# A nanobody against a possible helicase from Nocardiaceae

The target is a possible helicase from Nocardiaceae, perhaps a single domain of it, and the binder is a nanobody.

Target sequence: MWSDDDAPLPAITRTDSKRRRMLAEIAAYREQHGNALVPANYVNADGEQVGQWLYRAVKKWRADALPEDERRPLAALGVSPGPRPRGPRTAA

Starting nanobody: QVQLVESGGGLVQAGGSLRLSCGASGTIFNKIFQGWYRQASGKQRELVASITENGNTNYADSVKGRFTISRDNAKNTVYLQMNSLKPEDTAVYYCKAIALYDDDVEEYWGQGTQVTVSS

Backbone model:
Amino acid sequence: MWSDDDAPLPAITRTDSKRRRMLAEIAAYREQHGNALVPANYVNADGEQVGQWLYRAVKKWRADALPEDERRPLAALGVSPGPRPRGPRTAA
Amino acid sequence: QVQLVESGGGLVQAGGSLRLSCGASGTIFNKIFQGWYRQASGKQRELVASITENGNTNYADSVKGRFTISRDNAKNTVYLQMNSLKPEDTAVYYCKAIALYDDDVEEYWGQGTQVTVSS
């Protein structure tokens, strides 16, 4: 996945550019709402699925699969993996 | 070490306009959020307008349609255009920047500029 609009980022992967944009949206959400509880269906003005991105990051965090350099900025913005996991709604 | 500096505040009659500017004493890299806040006497500081790294803006309901945030990346400056000013807009206005620095989030505040709107 990539975007031609980000052509002036020669030394940085497109994943790092997207991560910075998502962190910016989470920061804005916190400043507007007083918390970082971004709804899973939250979409920004450009149509980017910020809520789903954060949901996936938190899921990786709960599974000890999120690298420290990705966890630390989220924690600084007030995101946590939460002490209460989602209920087993899909118990098979 | 790096400080944000607001300018452009002052006394203005109701219905008038002001443009606030927010510069920095040095370079702040990787800014992800910039915003304007205000604090009226005896009240909590509130977010008035914001702009993210990708250019998305947001406004408090009380100023929507009257205030416009913008930035000039070449001058490293953020602006707040304030039109149709009302006495209830009287406050100290602060700018804020949030940046990613190494593994941390850094927050920068200005010292504030007074805006007084007379009836």
């Amino acid at each position: 996945m990539w975007s031609d609009d980000d052509a002036p980022l020669p030394a940085i992967t497109r994943t790092d550019s997207k991560r910075r944009r998502m962190l910016a949206e989470i920061a804005a959400y916190r400043e507007q709402h007083g918390n970082a509880l971004v709804p899973a269906n939250y979409v920004n003005a450009d149509g980017e699925q910020v809520g789903q991105w954060l949901y996936r990051a938190v899921k990786k965090w709960r599974a000890d699969a999120l690298p420290e350099d990705e966890r630390r900025p989220l924690a600084a913005l007030g995101v946590s993996p939460g002490p209460r996991p989602r209920g087993p709604r899909t118990a098979a | 070490q790096v400080q944000l500096v607001e300018s452009g505040g002052g006394l203005v009659q109701a219905g008038g306009s002001l443009r606030l500017s927010c510069g920095a004493s040095g370079t702040i890299f990787n800014k992800i959020f910039q915003g304007w806040y205000r604090q009226a006497s005896g009240k909590q500081r509130e977010l008035v307008a914001s702009i993210t790294e990708n250019g998305n803006t947001n406004y408090a309901d009380s100023v929507k349609g009257r205030f416009t945030i913008s930035r000039d990346n070449a001058k490293n400056t953020v602006y707040l255009q304030m039109n149709s000013l009302k006495p209830e807009d009287t406050a100290v206005y602060y700018c804020k920047a949030i940046a990613l620095y190494d593994d941390d989030v850094e927050e920068y505040w200005g010292q504030g500029t007074q805006v007084t709107v007379s009836s």

The site consists of two helical stretches, R20 to Q32 and D69 to L77, with a neighboring loop around A45. It mixes nonpolar residues (L23, A24, A27, A28, P73, A76, L77) with basic ones (R20, R30, R72) and acidic ones (E25, E31, D69).

All structures and effects described here come from computational prediction, not from measurement. Each step makes replacements in the parent, the best design up to that point. Numbering is sequential along each chain and follows no antibody scheme.

## CDR3 and the polar contacts

The modeled complex suggests that the first step, D103→S in CDR3, greatly tightens binding. The aspartate lies against target R72, whereas the serine rests on target D69 and hydrogen-bonds to its backbone. A neutral side chain plausibly suits this acidic neighbor better than a second carboxylate does. The variant becomes the parent.

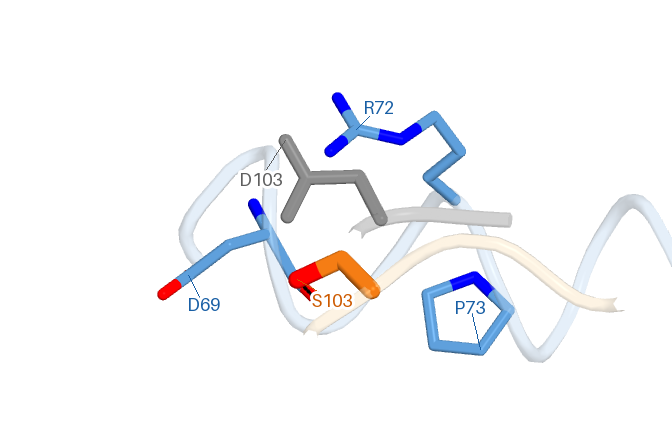
D103→S near target D69, R72 and P73, with the old side chain gray, the new one orange and target residues blue. Each close-up shows one of several predicted models, with close polar atoms joined by dashes; the text goes by what most predictions agree on, which may be fewer bonds.

Predicted affinity falls with N56→R/N58→G/E107→V. In CDR2, R56 turns a hydrogen bond to target E25 into a salt bridge, but G58 gives up the contact with target Q32. In CDR3, valine cannot keep the salt bridge from E107 to target R30. These losses may outweigh the new ion pair, and the parent stays.

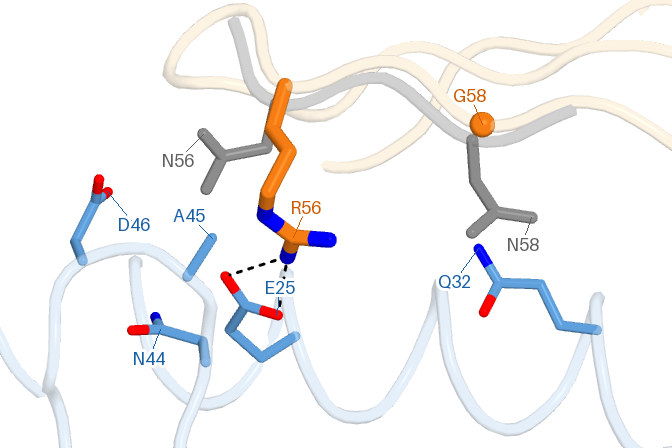
N56→R and N58→G with target E25, Q32 and D46.

For K96→D/S103→A, both in CDR3, the computed verdict is strongly unfavorable, and the variant has no reliable placement on the target. In the parent, K96 forms a salt bridge with target E31, so an aspartate would set like charges side by side. Alanine also removes the hydroxyl near target D69. The charge reversal is the likelier culprit, though it is not tested alone.

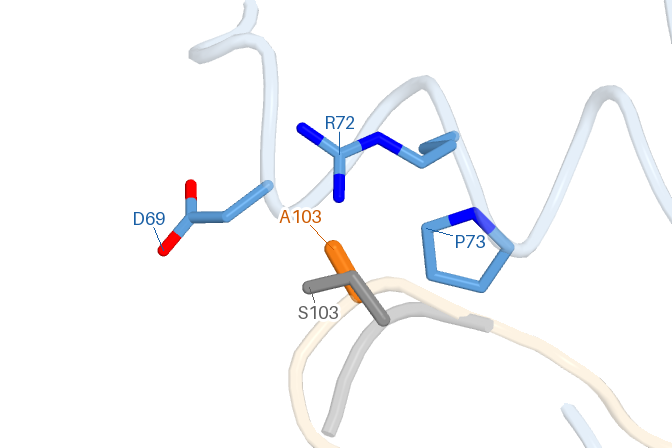
S103→A beside target D69, R72 and P73.

With I98→P in place, the target is predicted to be engaged far more poorly, and again no convincing complex emerges. The CDR3 isoleucine lies against target E31. Proline offers less reach, lacks an amide hydrogen and restricts the backbone, so it may disturb both this contact and the shape of the loop.

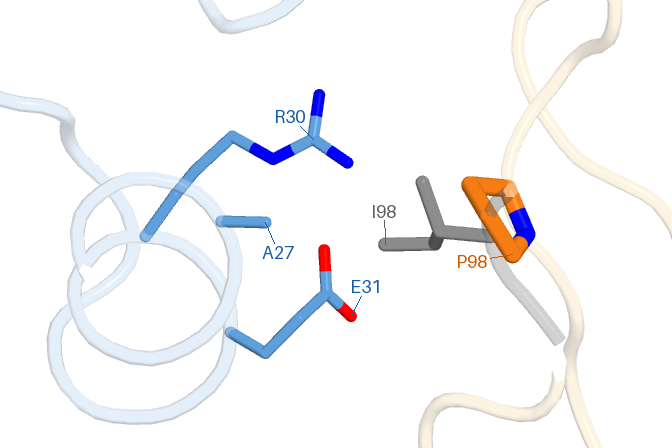
I98→P, laid onto the parent's pose, with target A27, R30 and E31.

Modeling suggests that E53→Y/S103→Q leaves binding essentially unchanged. In CDR2, tyrosine trades the salt bridge to target R20 for packing against R20 and R21, and binder N54 gains a hydrogen bond to target E25. Q103 still touches target D69 but lacks the serine's hydrogen bond. The exchanges may balance, and the parent is kept.

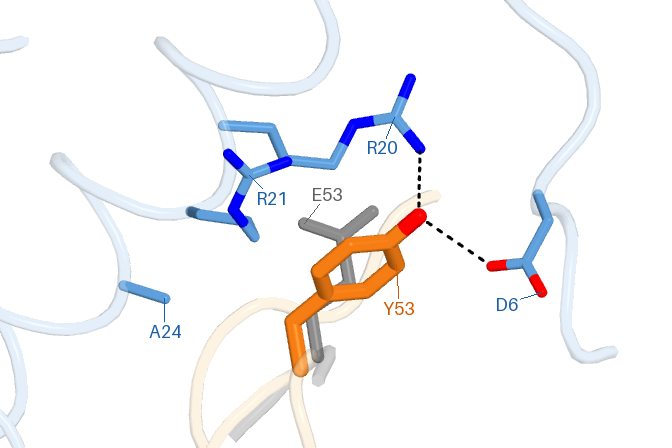
E53→Y with target R20, R21 and A24.

Expected affinity drops sharply with I32→V/N54→S/L100→R, which yields no trustworthy binding mode. In the parent, I32 of CDR1 covers target R20 and A24, N54 of CDR2 touches R21, and L100 of CDR3 rests on L23. Valine shortens one nonpolar contact, while arginine brings charge to another, close to target R20. Either could be costly, but the effects cannot be separated.

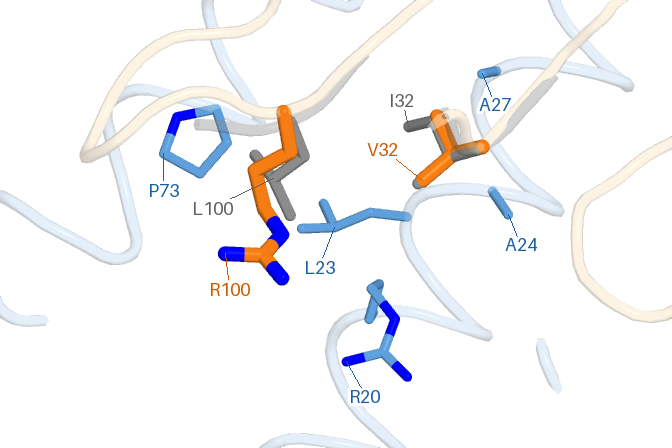
L100→R and I32→V, laid onto the parent's pose, with target R20, L23 and A24.

The computed verdict on N54→S/E107→F is neutral. S54 leaves target R21 and only grazes E25 and D46. F107 lies against target R30 in place of the salt bridge, and binder L100 picks up contact with target R20. An aromatic ring can pack along an arginine, which may make up for the lost ion pair. Neither replacement is adopted at this step.

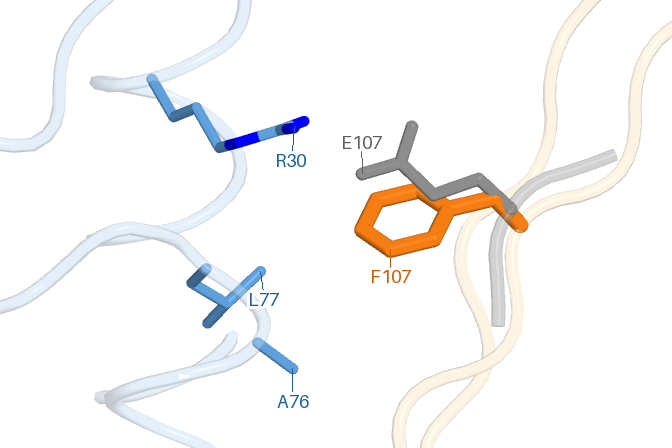
E107→F with target R30, A76 and L77.

## CDR1 and the helix face

With F33→I/N58→T, modeled engagement is far worse than the parent's. F33 of CDR1 spans target A28 and E31, but isoleucine reaches A27 and A28 and misses E31, against which framework Y37 now packs. T58 keeps the contact with target Q32. Suspicion therefore falls on the missing ring, whose flat face probably fits over small helix residues better than a branched chain.

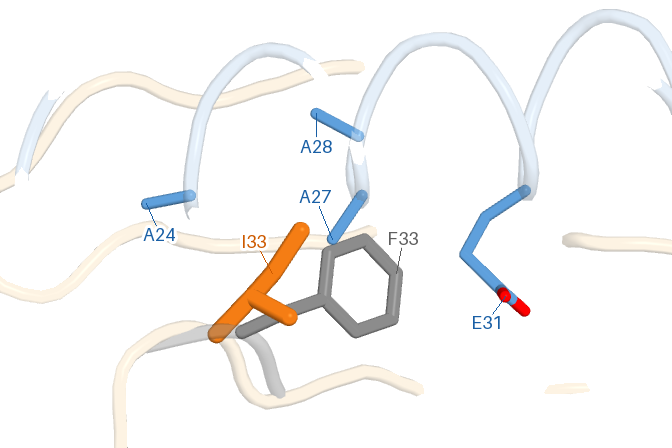
F33→I with target A27, A28 and E31.

The modeled complex suggests that I32→W loosens binding. Tryptophan keeps target A24 and reaches L23 and L77, but leaves R20. Three other binder contacts disappear: N54 with target R21, N56 with E25 and L100 with L23. The indole seems to win its contacts by displacing its neighbors.

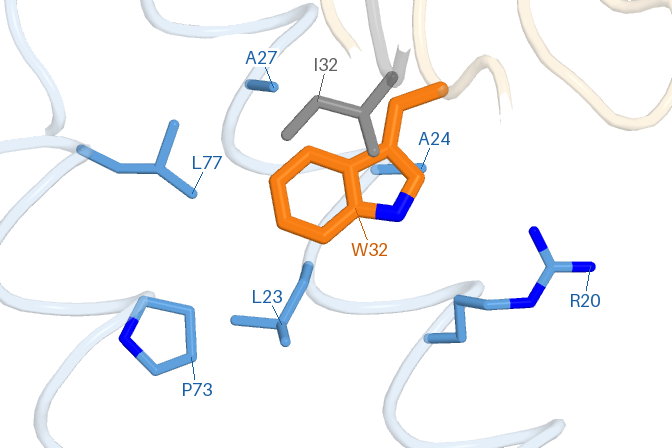
I32→W among target R20, L23, A24 and L77.

Predicted affinity is greatly diminished by I32→R, and the nanobody finds no dependable position. Arginine would put a positive charge where isoleucine covers target A24 and R20, itself positive. Together with the tryptophan result, this points to a preference for a nonpolar side chain of moderate size. The parent keeps I32.

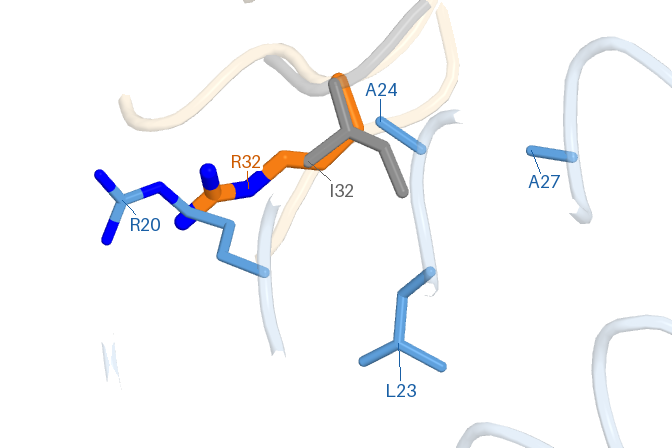
I32→R, laid onto the parent's pose, with target R20, L23 and A24.

## The loops around E25, E31 and R72

For T52→I/N56→R, both in CDR2, the computed verdict is favorable. T52 only brushes target A24 and A28, whereas isoleucine settles against E25. R56 replaces a hydrogen bond to target E25 with salt bridges to both E25 and D46. Binder L100 also gains target R20, while N54 leaves R21.

Fuller packing and a cation beside an acidic patch could both contribute. The presence of R56 here also hints that the earlier loss with N56→R came from its companions at 58 and 107. This variant becomes the parent.

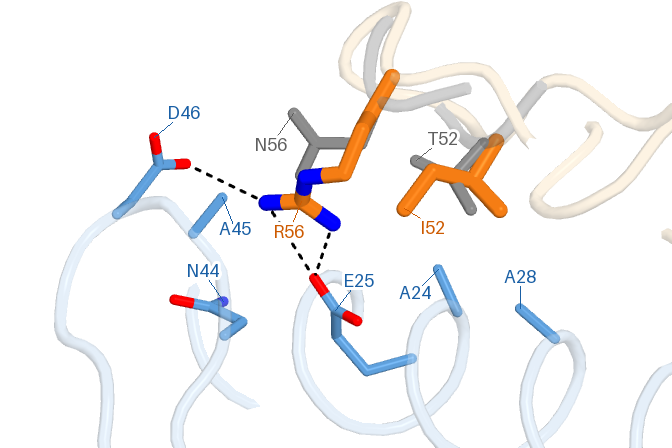
T52→I and N56→R with target A24, E25 and D46.

With F33→I/D102→N/S103→G in place, the target is predicted to be held far less well, and the nanobody shifts on the site. I33 again touches target A27 and A28 but not E31. In CDR3, N102, previously without a steady partner, and G103 both form backbone hydrogen bonds with target R72. However, the hold on target D69 is lost, as is the salt bridge from binder D104 to R72. New hydrogen bonds need not make a better interface.

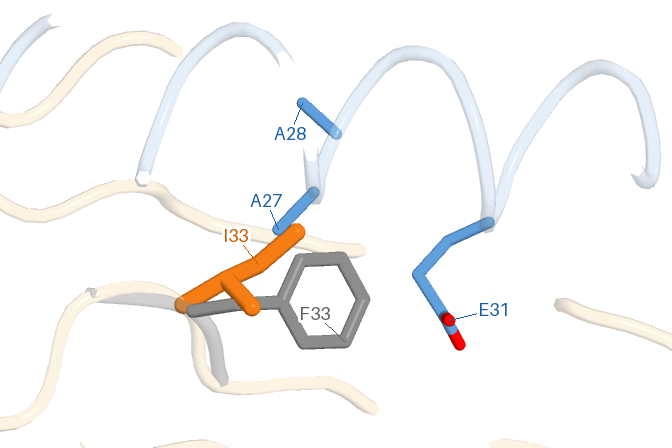
F33→I with target A27, A28 and E31, the old binder laid onto the new pose.

Modeling suggests that I32→N/F33→L/E107→G severely weakens binding, leaving no credible complex. Asparagine puts a polar amide where I32 covers target R20, L23 and A24. Leucine replaces the ring over target A28 and E31, and glycine removes the salt bridge to R30. With three contacts altered together, no single one can be blamed.

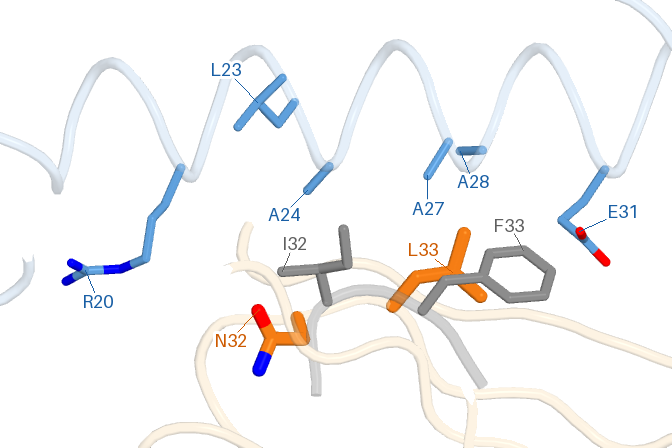
F33→L and I32→N with target R20, L23, A24, A28 and E31.

Predicted affinity is retained with S103→R. Arginine lies against target D69, without the serine's hydrogen bond and without a salt bridge, while binder E107 moves closer to the like-charged target E31. Since glutamine is also tolerated at 103, the first step's gain probably owes more to removing aspartate than to one hydrogen bond. The parent keeps serine.

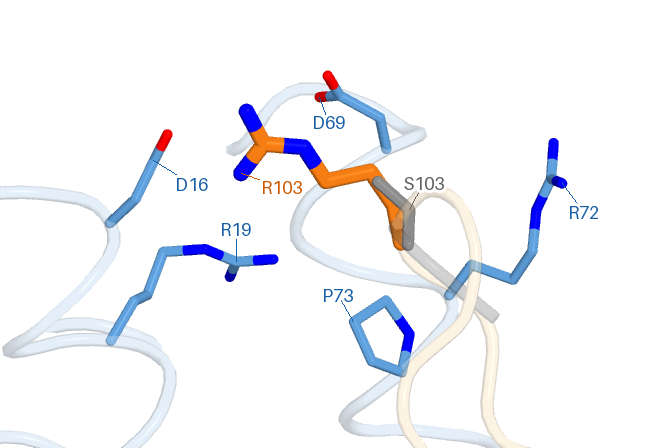
S103→R with target D69, R72 and P73.

The computed verdict on N54→S/A99→T/D104→I is favorable. S54 loses a faint touch on target E25 and D46, and CDR3 position 99 has no steady partner before or after. I104 exchanges the salt bridge with target R72 for packing against it. Elsewhere, binder I52 gains target A24, L100 gains a backbone hydrogen bond with R20, and I32 leaves L23.

An exposed ion pair often contributes little, so covering the arginine's hydrocarbon stem may serve better, although D104→I is not tested alone. All three replacements pass into the new parent.

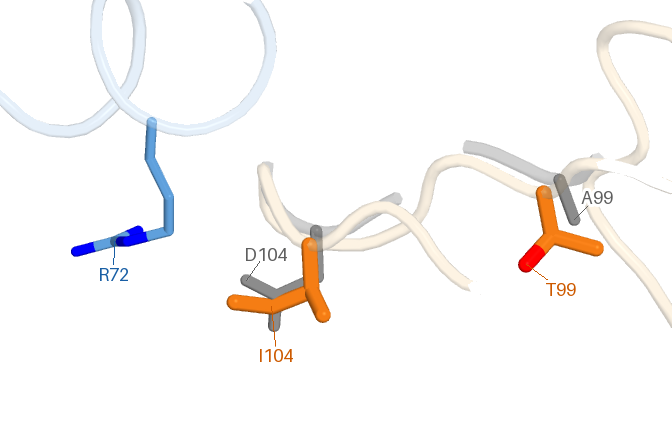
D104→I and A99→T with target R72.

With I28→L/I32→A/F33→A, all in CDR1, modeled engagement is far poorer. Position 28 has no steady target contact with either residue. A32 keeps target A24 but loses R20, and A33 loses both A28 and E31. Framework Y37 gains packing on target E31, but binder N30 loses its backbone hydrogen bond with target R20, and I104 leaves R72. Two methyl groups probably cover too little of the helix, and the parent stands.

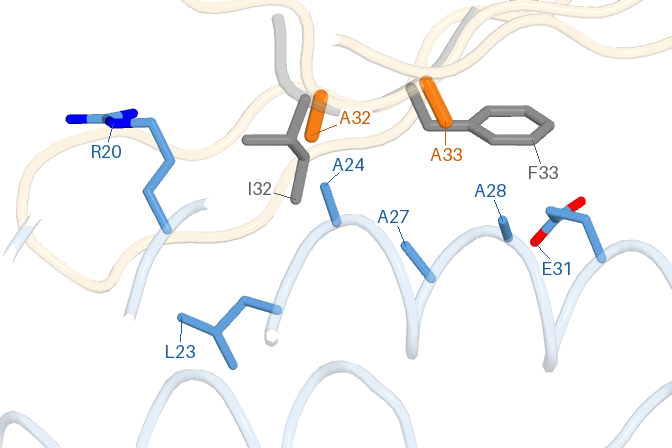
I32→A and F33→A with target R20, A24, A28 and E31.

## The interface as a whole

The best design carries T52→I/N54→S/N56→R/A99→T/D103→S/D104→I. Its interface is modeled with confidence, and it is predicted to bind far better than the starting nanobody.

Final nanobody: QVQLVESGGGLVQAGGSLRLSCGASGTIFNKIFQGWYRQASGKQRELVASIIESGRTNYADSVKGRFTISRDNAKNTVYLQMNSLKPEDTAVYYCKAITLYDSIVEEYWGQGTQVTVSS

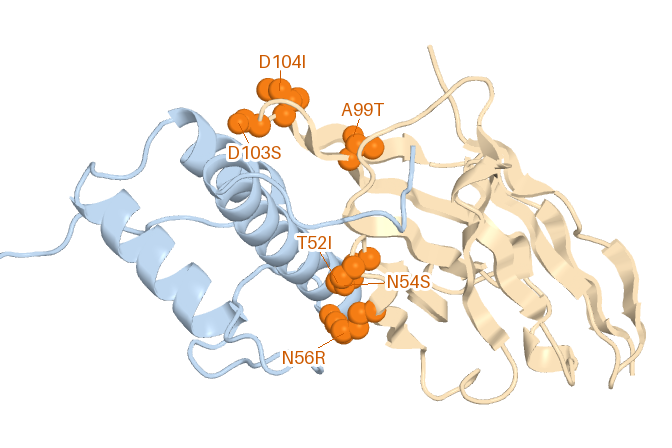
The final complex, with the target pale blue, the binder pale orange and side chains that differ from the start as orange spheres.

The predictions favor a close nonpolar fit along the target's R20 to Q32 helix: a mid-sized aliphatic side chain at binder 32, phenylalanine at 33, isoleucine at 98 and leucine at 100. Target E31 is held by binder K96 and framework Y37, while binder L47 and N58 cover target Q32. Near target E25 and D46, the favored pairing is isoleucine at 52 with arginine at 56.

On the other helix, the predictions favor a non-acidic residue at 103 beside target D69, with binder I104 on R72 and V105 on P73, A76 and L77. Binder positions 53, 54 and 107 appear more adaptable, with aromatic rings tolerated at 53 and 107.

They argue against bulk or positive charge at binder 32, proline at 98 and aspartate at 103. On the weaker evidence of combined replacements, they also discourage shrinking 32, removing the ring at 33, reversing the charge at 96 and placing arginine at 100.